# An antibody Fv against a Faecalibacterium DUF4367 protein

The binder covered a surface made mostly of β-strands on a DUF4367 domain-containing protein from Faecalibacterium. Aromatic and aliphatic side chains lay exposed there, alongside acidic residues and a few basic ones.

Target sequence: IEMQLTYQMDGEPLEQLPNGYSDHYVPDGFERDYERGYDNEISFLHAYVDANDKSIFYYVDCSVIQDYGQIETFDNEHTVYERIKVGTADATLGTNNSGGRTGYVLVWEKDGISHTIIGKISREELLRIAESIS

Starting Fv: VH: EVQLVQSGAEVKKPGESLKISCKGSGYTDDYYYTGWVRQMPGKGLEWMGIILPEFSFIRYSPSFQGQVTISADKSITTAYLQWSSLKASDTAMYYCARNRFRIGLDYWGQGTLVTVSS VL: DIVMTQTPLSSPVTLGQPASISCRSSQSLLGRYGKNVLSWLQQRPGQPPRLLIYDASNRFSGVPDRFSGSGAGTDFTLKISRVEAEDVGVYYCMQGVRLPFTFGGGTKVEIK

The predicted pose of the binder on its target:
Amino acid sequence: IEMQLTYQMDGEPLEQLPNGYSDHYVPDGFERDYERGYDNEISFLHAYVDANDKSIFYYVDCSVIQDYGQIETFDNEHTVYERIKVGTADATLGTNNSGGRTGYVLVWEKDGISHTIIGKISREELLRIAESIS
Amino acid sequence: EVQLVQSGAEVKKPGESLKISCKGSGYTDDYYYTGWVRQMPGKGLEWMGIILPEFSFIRYSPSFQGQVTISADKSITTAYLQWSSLKASDTAMYYCARNRFRIGLDYWGQGTLVTVSS
Amino acid sequence: DIVMTQTPLSSPVTLGQPASISCRSSQSLLGRYGKNVLSWLQQRPGQPPRLLIYDASNRFSGVPDRFSGSGAGTDFTLKISRVEAEDVGVYYCMQGVRLPFTFGGGTKVEIK
């Protein structure tokens, strides 16, 4: 059982991420893990791990949308979904309580870029990270 | 020591379903993506997709989207690759690997040979 | 997709002599933090692949120092300084700069 999302592109697709496009806020106590992730002209995945507990992590994943009909699949068995806003953009927030700590997945599209934040961080910090992406 | 152990070889007929597994061990913190790679007989390597087991977050190669299902059970550190209806062209060796993206595919399973014939 | 082209397809080598394998990509493999995201894999006969080199030039843990990688941008080379019998197999380059990840077609190293 999985939730699936597809993107619809309005206007001309981007050929690459804007110069310097990234998350710009990292919650206190988290360190970037450069061994997990990638970072290139059309996409990045940045991984962050709590300095004192490596089981606490989050990922920020942004990609230029180039494949219309791309399907993102997410757990639907242990995750409850709701619609929220990131700035003016509509977003989907999933809340997963099955693992002893609450985890979140936040997904939204803006300006031809898909955004996903996944991890075991507070809802407040998650939204602050999301709002920092530019 | 990181190890990935895959389920045994399979001999199947076209139209049958199949689910193969990849069990990881030796991780100090198992929040890594698991990737799947196909190697057709006598051919090179093809990246099929990845899964982050913690949240069942999946990315497929476009060539494999809709052709297979990748899933995981984080409670037993196991990833799965599944077909609902096998074709003869699915005959291949299937590898799982720990996916570290920038570092690449650093630890590999031993492979599962899948043979699909009438 | 980024196309990865390996040459030669086959490299017969006298035991103890060097071997050199080339990999070219259709697009630059330079990531935003100055690393060329290219890895080299070795697949010995009947075995799964194993990682030899990452970031174009860094040896993975446990890999003998006779293996070295070099290159940048779109042109990369794997060298084996003195080929040993255990080095027989197929070598693949792989790019990790952009999904889907893609592999070169392979180079078979064998003892002549």
């Amino acid at each position: 059982i999985e939730m699936q999302l597809t993107y619809q592109m309005d206007g001309e697709p981007l050929e690459q991420l804007p110069n310097g496009y990234s998350d710009h806020y990292v919650p206190d106590g988290f360190e970037r893990d450069y061994e997990r992730g990638y970072d290139n002209e059309i996409s990045f995945l940045h991984a962050y791990v709590d300095a004192n507990d490596k089981s606490i992590f989050y990922y920020v994943d942004c990609s230029v949308i180039q494949d219309y009909g791309q399907i993102e699949t997410f757990d639907n068995e242990h995750t409850v979904y709701e619609r929220i806003k990131v700035g003016t953009a509509d977003a989907t927030l999933g809340t997963n309580n099955s693992g002893g700590r609450t985890g979140y997945v936040l997904v939204w599209e803006k300006d031809g870029i898909s955004h996903t934040i996944i991890g075991k961080i507070s809802r407040e910090e998650l939204l602050r990270i999301a709002e920092s992406i530019s | 020591e990181v190890q990935l152990v895959q389920s045994g070889a399979e001999v199947k007929k076209p139209g049958e379903s199949l689910k193969i597994s990849c069990k990881g061990s030796g991780y100090t913190d198992d929040y890594y993506y698991t990737g799947w790679v196909r190697q057709m007989p006598g051919k090179g390597l093809e990246w099929m997709g990845i899964i982050l087991p913690e949240f069942s977050f999946i990315r497929y190669s476009p060539s494999f989207q809709g052709q297979v299902t990748i899933s995981a059970d984080k409670s037993i550190t196991t990833a799965y690759l599944q077909w609902s209806s096998l074709k003869a062209s699915d005959t291949a060796m299937y590898y799982c690997a720990r996916n570290r993206f920038r570092i690449g595919l650093d630890y590999w399973g031993q492979g599962t040979l899948v043979t699909v014939s009438s | 997709d980024i196309v990865m082209t390996q040459t030669p397809l086959s490299s017969p080598v006298t035991l103890g002599q060097p071997a050199s394998i080339s990999c070219r990509s259709s697009q630059s493999l330079l990531g935003r933090y100055g690393k060329n995201v290219l890895s080299w894999l070795q697949q010995r006969p009947g075995q799964p692949p194993r990682l030899l080199i990452y970031d174009a030039s860094n040896r993975f843990s446990g890999v003998p120092d006779r293996f070295s990688g070099s290159g940048a941008g779109t042109d990369f080379t794997l060298k084996i300084s003195r080929v040993e019998a255990e080095d027989v197999g197929v070598y693949y380059c792989m790019q990790g700069v952009r999904l889907p990840f893609t592999f070169g077609g392979g180079t078979k190293v064998e003892i002549k």

All structures and binding outcomes described here came from computation, and none was measured. Binder residues carry the prefix VH or VL and are numbered sequentially along each chain, without an antibody numbering scheme. Each round made replacements in the running best, initially the starting Fv.

## CDR-H2 and its charged partners

Round 1 made VH R59S, replacing an arginine that formed salt bridges with target D61 and E72. This left the Fv a far weaker predicted binder, and it was set aside. The variant could not be placed reliably on the target. Serine is short and neutral, so it probably could neither reach nor balance those carboxylates.

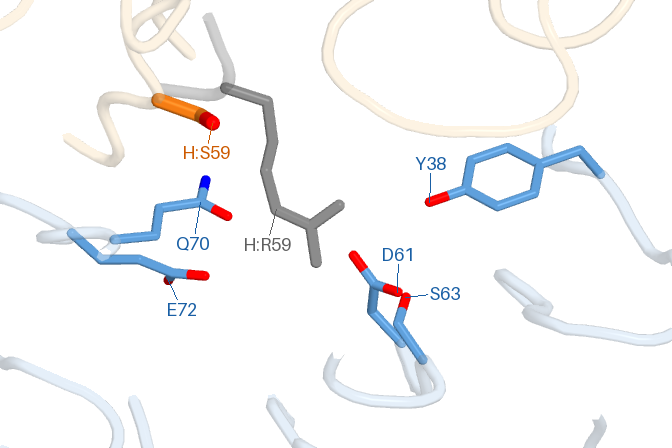
VH R59S near target Y38, D61 and E72, with the old side chain gray, the new one orange and target residues blue. Throughout, dashed lines are the polar contacts of just the one model drawn; the description keeps to bonds found in a majority of the models.

Round 2 combined VH E54N and VH S56P. The glutamate had rested against target F57 and paired with target K120, while the serine touched target D75. Predicted binding went down sharply, and the starting Fv stayed the running best. No dependable complex emerged. Losing a charge pair or constraining the loop with proline could each have hurt.

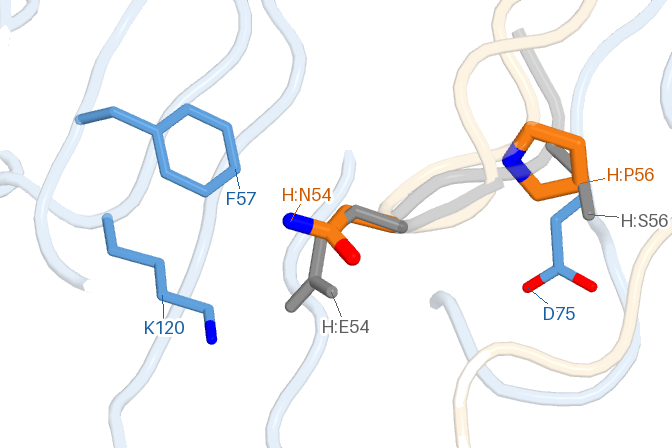
VH E54N and VH S56P with target F57, D75 and K120.

## CDR-H1 and CDR-L1

Round 3 paired VH Y31N with VL Y33E. VH Y31 had lain against target F57 and made a backbone hydrogen bond with target Y59. VL Y33 had touched target D39 and hydrogen-bonded to target R32. The sequence containing both was predicted to bind far more tightly and became the running best.

VH N31 kept the tyrosine's partners and added hydrogen bonding to target R36. VL E33 formed a salt bridge with target R32, despite sitting near the like charge of target D39. Elsewhere, VH K74 gained a hydrogen bond to target S98. Better polar partners for the target's arginines plausibly explained the gain, although the credit could not be divided.

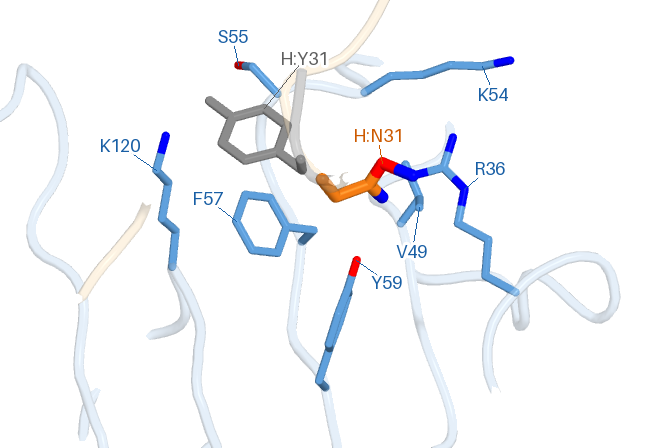
VH Y31N among target R36, F57 and Y59.

## The target stretch from R32 to D39

Round 4 tried VH R100H in CDR-H3. The arginine had formed a salt bridge with target E35 while lying against the similarly charged target R36. According to the prediction, histidine made the binder much worse at holding the target, and it was dropped. VH H100 touched target E35 and hydrogen-bonded to its backbone, but the salt bridge disappeared, as did the bond from VH K74 to target S98. The rigid ring may have fitted poorly, though the contacts did not settle the cause.

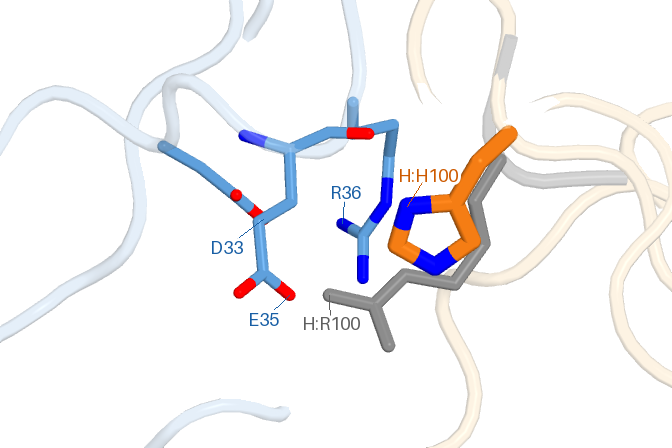
VH R100H beside target D33, E35 and R36.

Round 5 made VH R100S and VL G31S, replacing the same arginine and a glycine that only grazed target D39. The pair left the Fv about equally good in the prediction, so the running best was unchanged. VH S100 hydrogen-bonded to the backbone of target E35, and VL S31 remained peripheral. New hydrogen bonds linked VH Y32 to target R36 and the VH R102 backbone to that of target E35. The salt bridge therefore looked dispensable here, perhaps because a small residue let its neighbours compensate.

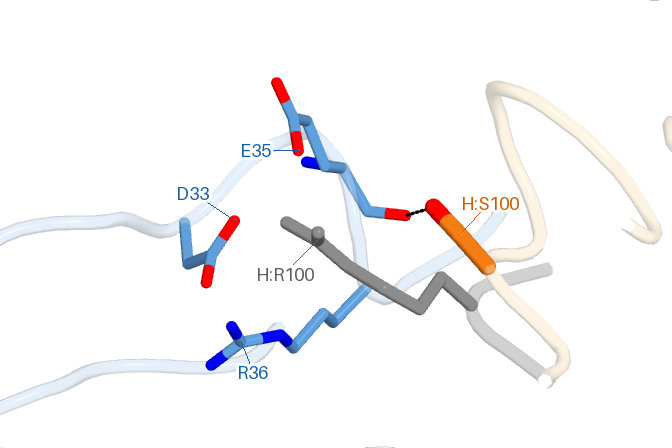
VH R100S beside target D33, E35 and R36.

Round 6 combined VH R100D and VL E33S, replacing the salt-bridge partners of target E35 and R32, respectively. Computed binding fell steeply, and neither was kept. The modelled arrangement was too uncertain to supply contacts. Aspartate may have repelled target E35, while serine offered no charge to target R32.

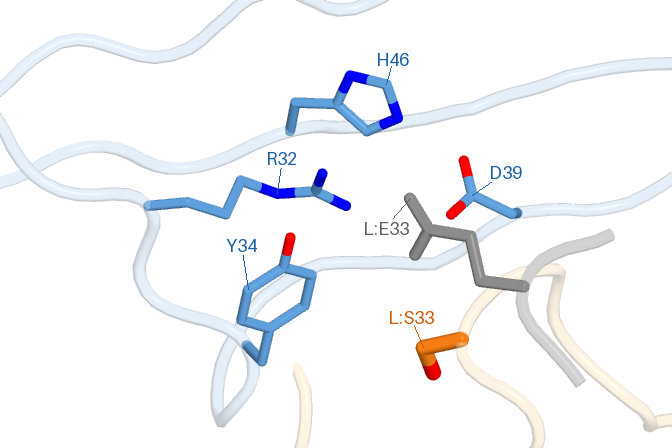
VL E33S with target R32, Y34, D39 and H46.

Round 7 joined VH E54N to VH F101Y. The glutamate had touched target F57 and K120, and the phenylalanine had nestled against target G37, Y38 and L45. This sequence was predicted to bind far more loosely and was discarded, again without a trustworthy placement. An added hydroxyl might have suited the phenylalanine's site poorly. However, VH E54N also appeared in round 2 and could have contributed to both losses.

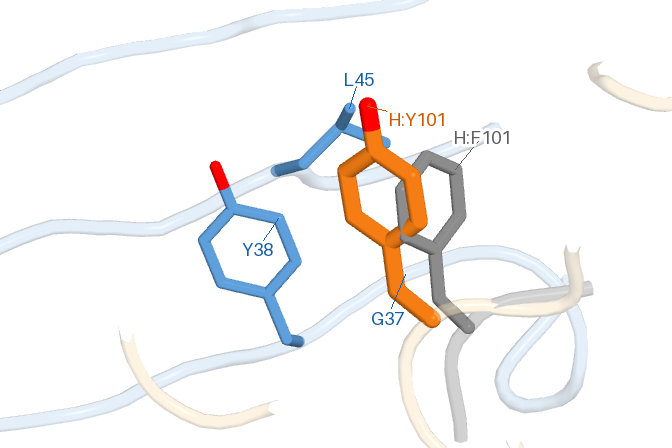
VH F101Y with target G37, Y38 and L45.

Round 8 made VL E33H alone, at the glutamate that paired with target R32 and touched target D39. In the prediction, the binder became worse at holding the target, so glutamate stayed. VL H33 only brushed target D39 and made no salt bridge, and neighbouring VL R32 lost contact with target E41. This suggested that the glutamate's attraction to target R32 outweighed its repulsion from target D39.

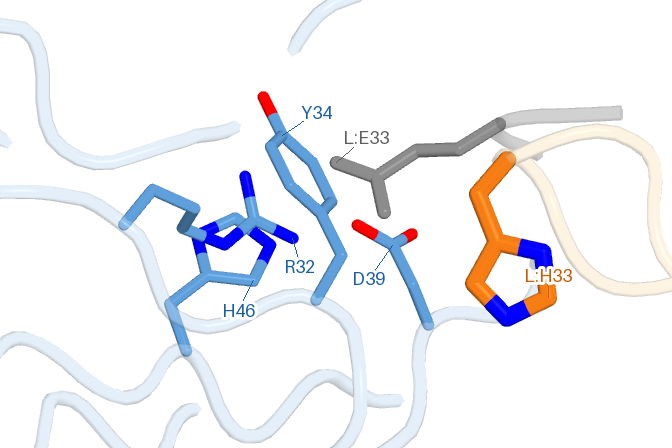
VL E33H with target R32, Y34, D39 and H46.

## The target strand around T73

Round 9 introduced VH I58T in CDR-H2, where isoleucine had made only glancing contact with target E2 and T73. The replacement left the Fv a stronger predicted binder and gave a new running best. The backbone of VH T58 hydrogen-bonded to that of target T73. Framework residue VH Q65 also reached the backbone of target G69 and I71, although VH K74 let go of target S98. Threonine is β-branched like isoleucine but smaller and polar, which may have let the backbones approach more closely.

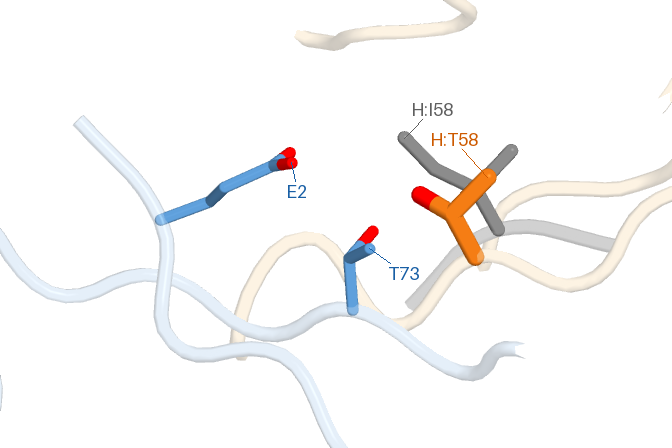
VH I58T near target E2 and T73.

Round 10 tried VH T58Q with VH F101L. The threonine had supplied that backbone link to target T73, and the phenylalanine had covered target G37, Y38 and L45. Predicted binding went down, and both were rejected. VH Q58 made no lasting contact, while VH L101 kept target G37 and L45 but lost target Y38. VH F55 also lost its backbone bond with target D75. Looser backbone pairing, the missing aromatic ring or both could have been responsible.

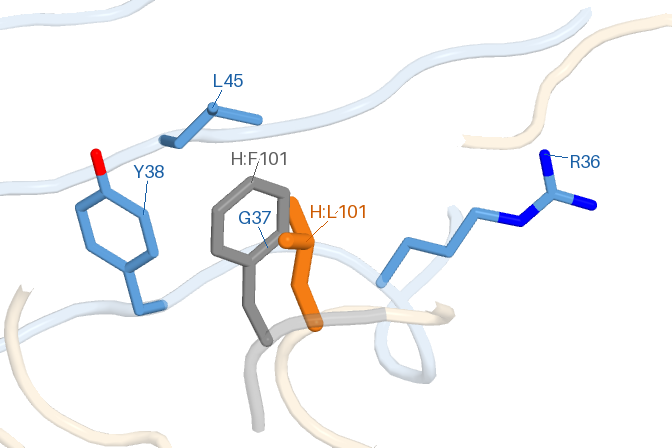
VH F101L with target R36, G37, Y38 and L45.

Round 11 combined VH N31D with the reversion VH T58I. The asparagine had touched target F57 and made backbone hydrogen bonds with target R36 and Y59, and the threonine had bonded to target T73. The resulting sequence bound more loosely in the prediction, so the running best held. VH D31 gained a salt bridge with target R36, but VH I58 lost the backbone bond. Given round 9, the reversion could have explained the decline, with the new charge pair apparently unable to offset it.

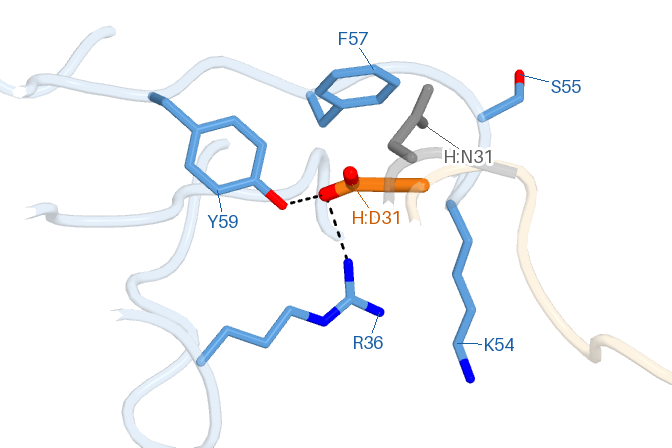
VH N31D among target R36, F57 and Y59.

Round 12 made VH F57Y and VH R100H. The phenylalanine had sat against target E72, F74, T116 and I118, and the arginine had paired with target E35. According to the prediction, the binder became far worse at holding the target, and the pair was dropped. VH Y57 preserved the packing and added a hydrogen bond to target E72, whereas VH H100 scarcely reached target E35 and R36. Histidine was the likelier cause, since it had produced a large loss alone in round 4.

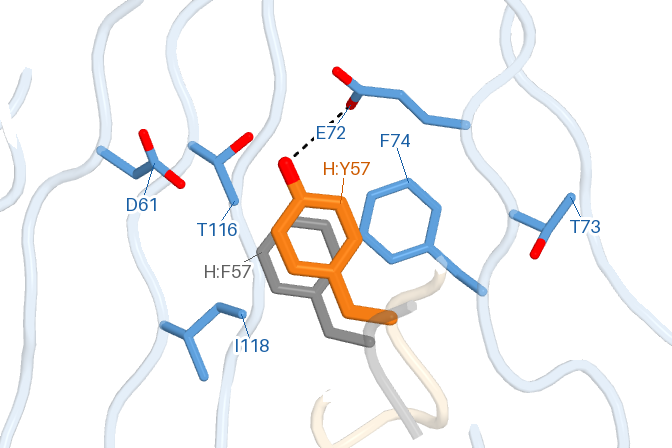
VH F57Y with target D61, E72, F74, T116 and I118.

Round 13 paired VH F57Y with VH Y33F. VH F57 had the same contacts as before, and VH Y33 had leaned on target L45 and Y59. Together the replacements left the Fv a stronger predicted binder, and both entered the running best.

VH Y57 hydrogen-bonded to target D61 and E72 while staying against target F74 and I118. VH F33 retained contact with target Y59, and VH D30 and VH E54 gained salt bridges with target K120. Tyrosine plausibly suited a site where nonpolar surface met carboxylates, but neither replacement was tested alone.

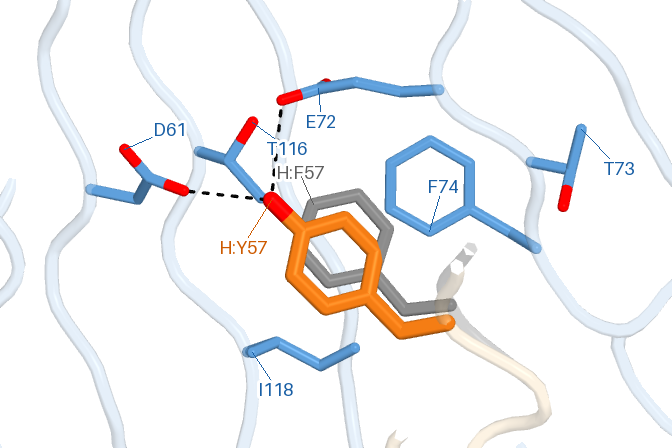
VH F57Y with target D61, E72, F74, T116 and I118.

## CDR-H3 beside target E35

Round 14 made VH I103L, at an isoleucine resting against target E35. Predicted binding stayed about the same, and isoleucine was retained. Leucine touched the same residue, suggesting that this contact was insensitive to where the side chain branched.

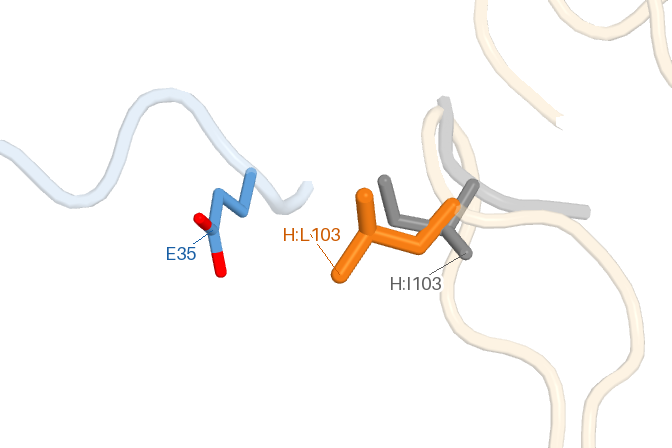
VH I103L beside target E35.

## The interface as a whole

The overall best was the round 13 design, predicted to bind far better than the starting Fv. It carried VH Y31N, VH Y33F, VH F57Y, VH I58T and VL Y33E.

Its sequence: VH: EVQLVQSGAEVKKPGESLKISCKGSGYTDDNYFTGWVRQMPGKGLEWMGIILPEFSYTRYSPSFQGQVTISADKSITTAYLQWSSLKASDTAMYYCARNRFRIGLDYWGQGTLVTVSS VL: DIVMTQTPLSSPVTLGQPASISCRSSQSLLGREGKNVLSWLQQRPGQPPRLLIYDASNRFSGVPDRFSGSGAGTDFTLKISRVEAEDVGVYYCMQGVRLPFTFGGGTKVEIK

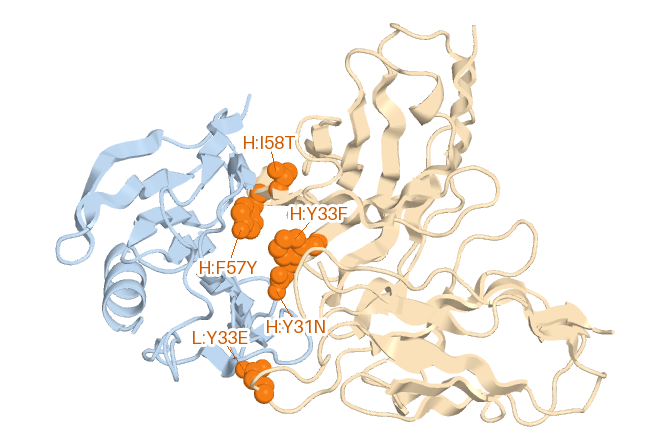
The whole final complex, with the target pale blue, the binder pale orange and side chains that differ from the start as orange spheres.

The predictions favored aromatic residues over the target's nonpolar surface: VH F33 on target Y59, VH F55 on target F57 and I118, VH Y57 on target F74, and VH F101 on target Y38 and L45. That picture rested on modelled contacts and combined replacements, as did the preferences for VH N31 near target R36 and VH E54 near target K120.

Single replacements gave firmer support for a long, positive side chain at VH 59 facing target D61 and E72, an acidic one at VL 33 facing target R32, and threonine at VH 58 alongside target T73. VH 103 accepted isoleucine or leucine. VH 100 accepted arginine or, in the company of VL G31S, serine.

The predictions argued against serine at VH 59 and histidine at VH 100 or VL 33. Less certainly, because these appeared only in pairs, they also disfavored VH E54N, VH S56P, VH T58Q, VH R100D, VL E33S, and tyrosine or leucine at VH 101.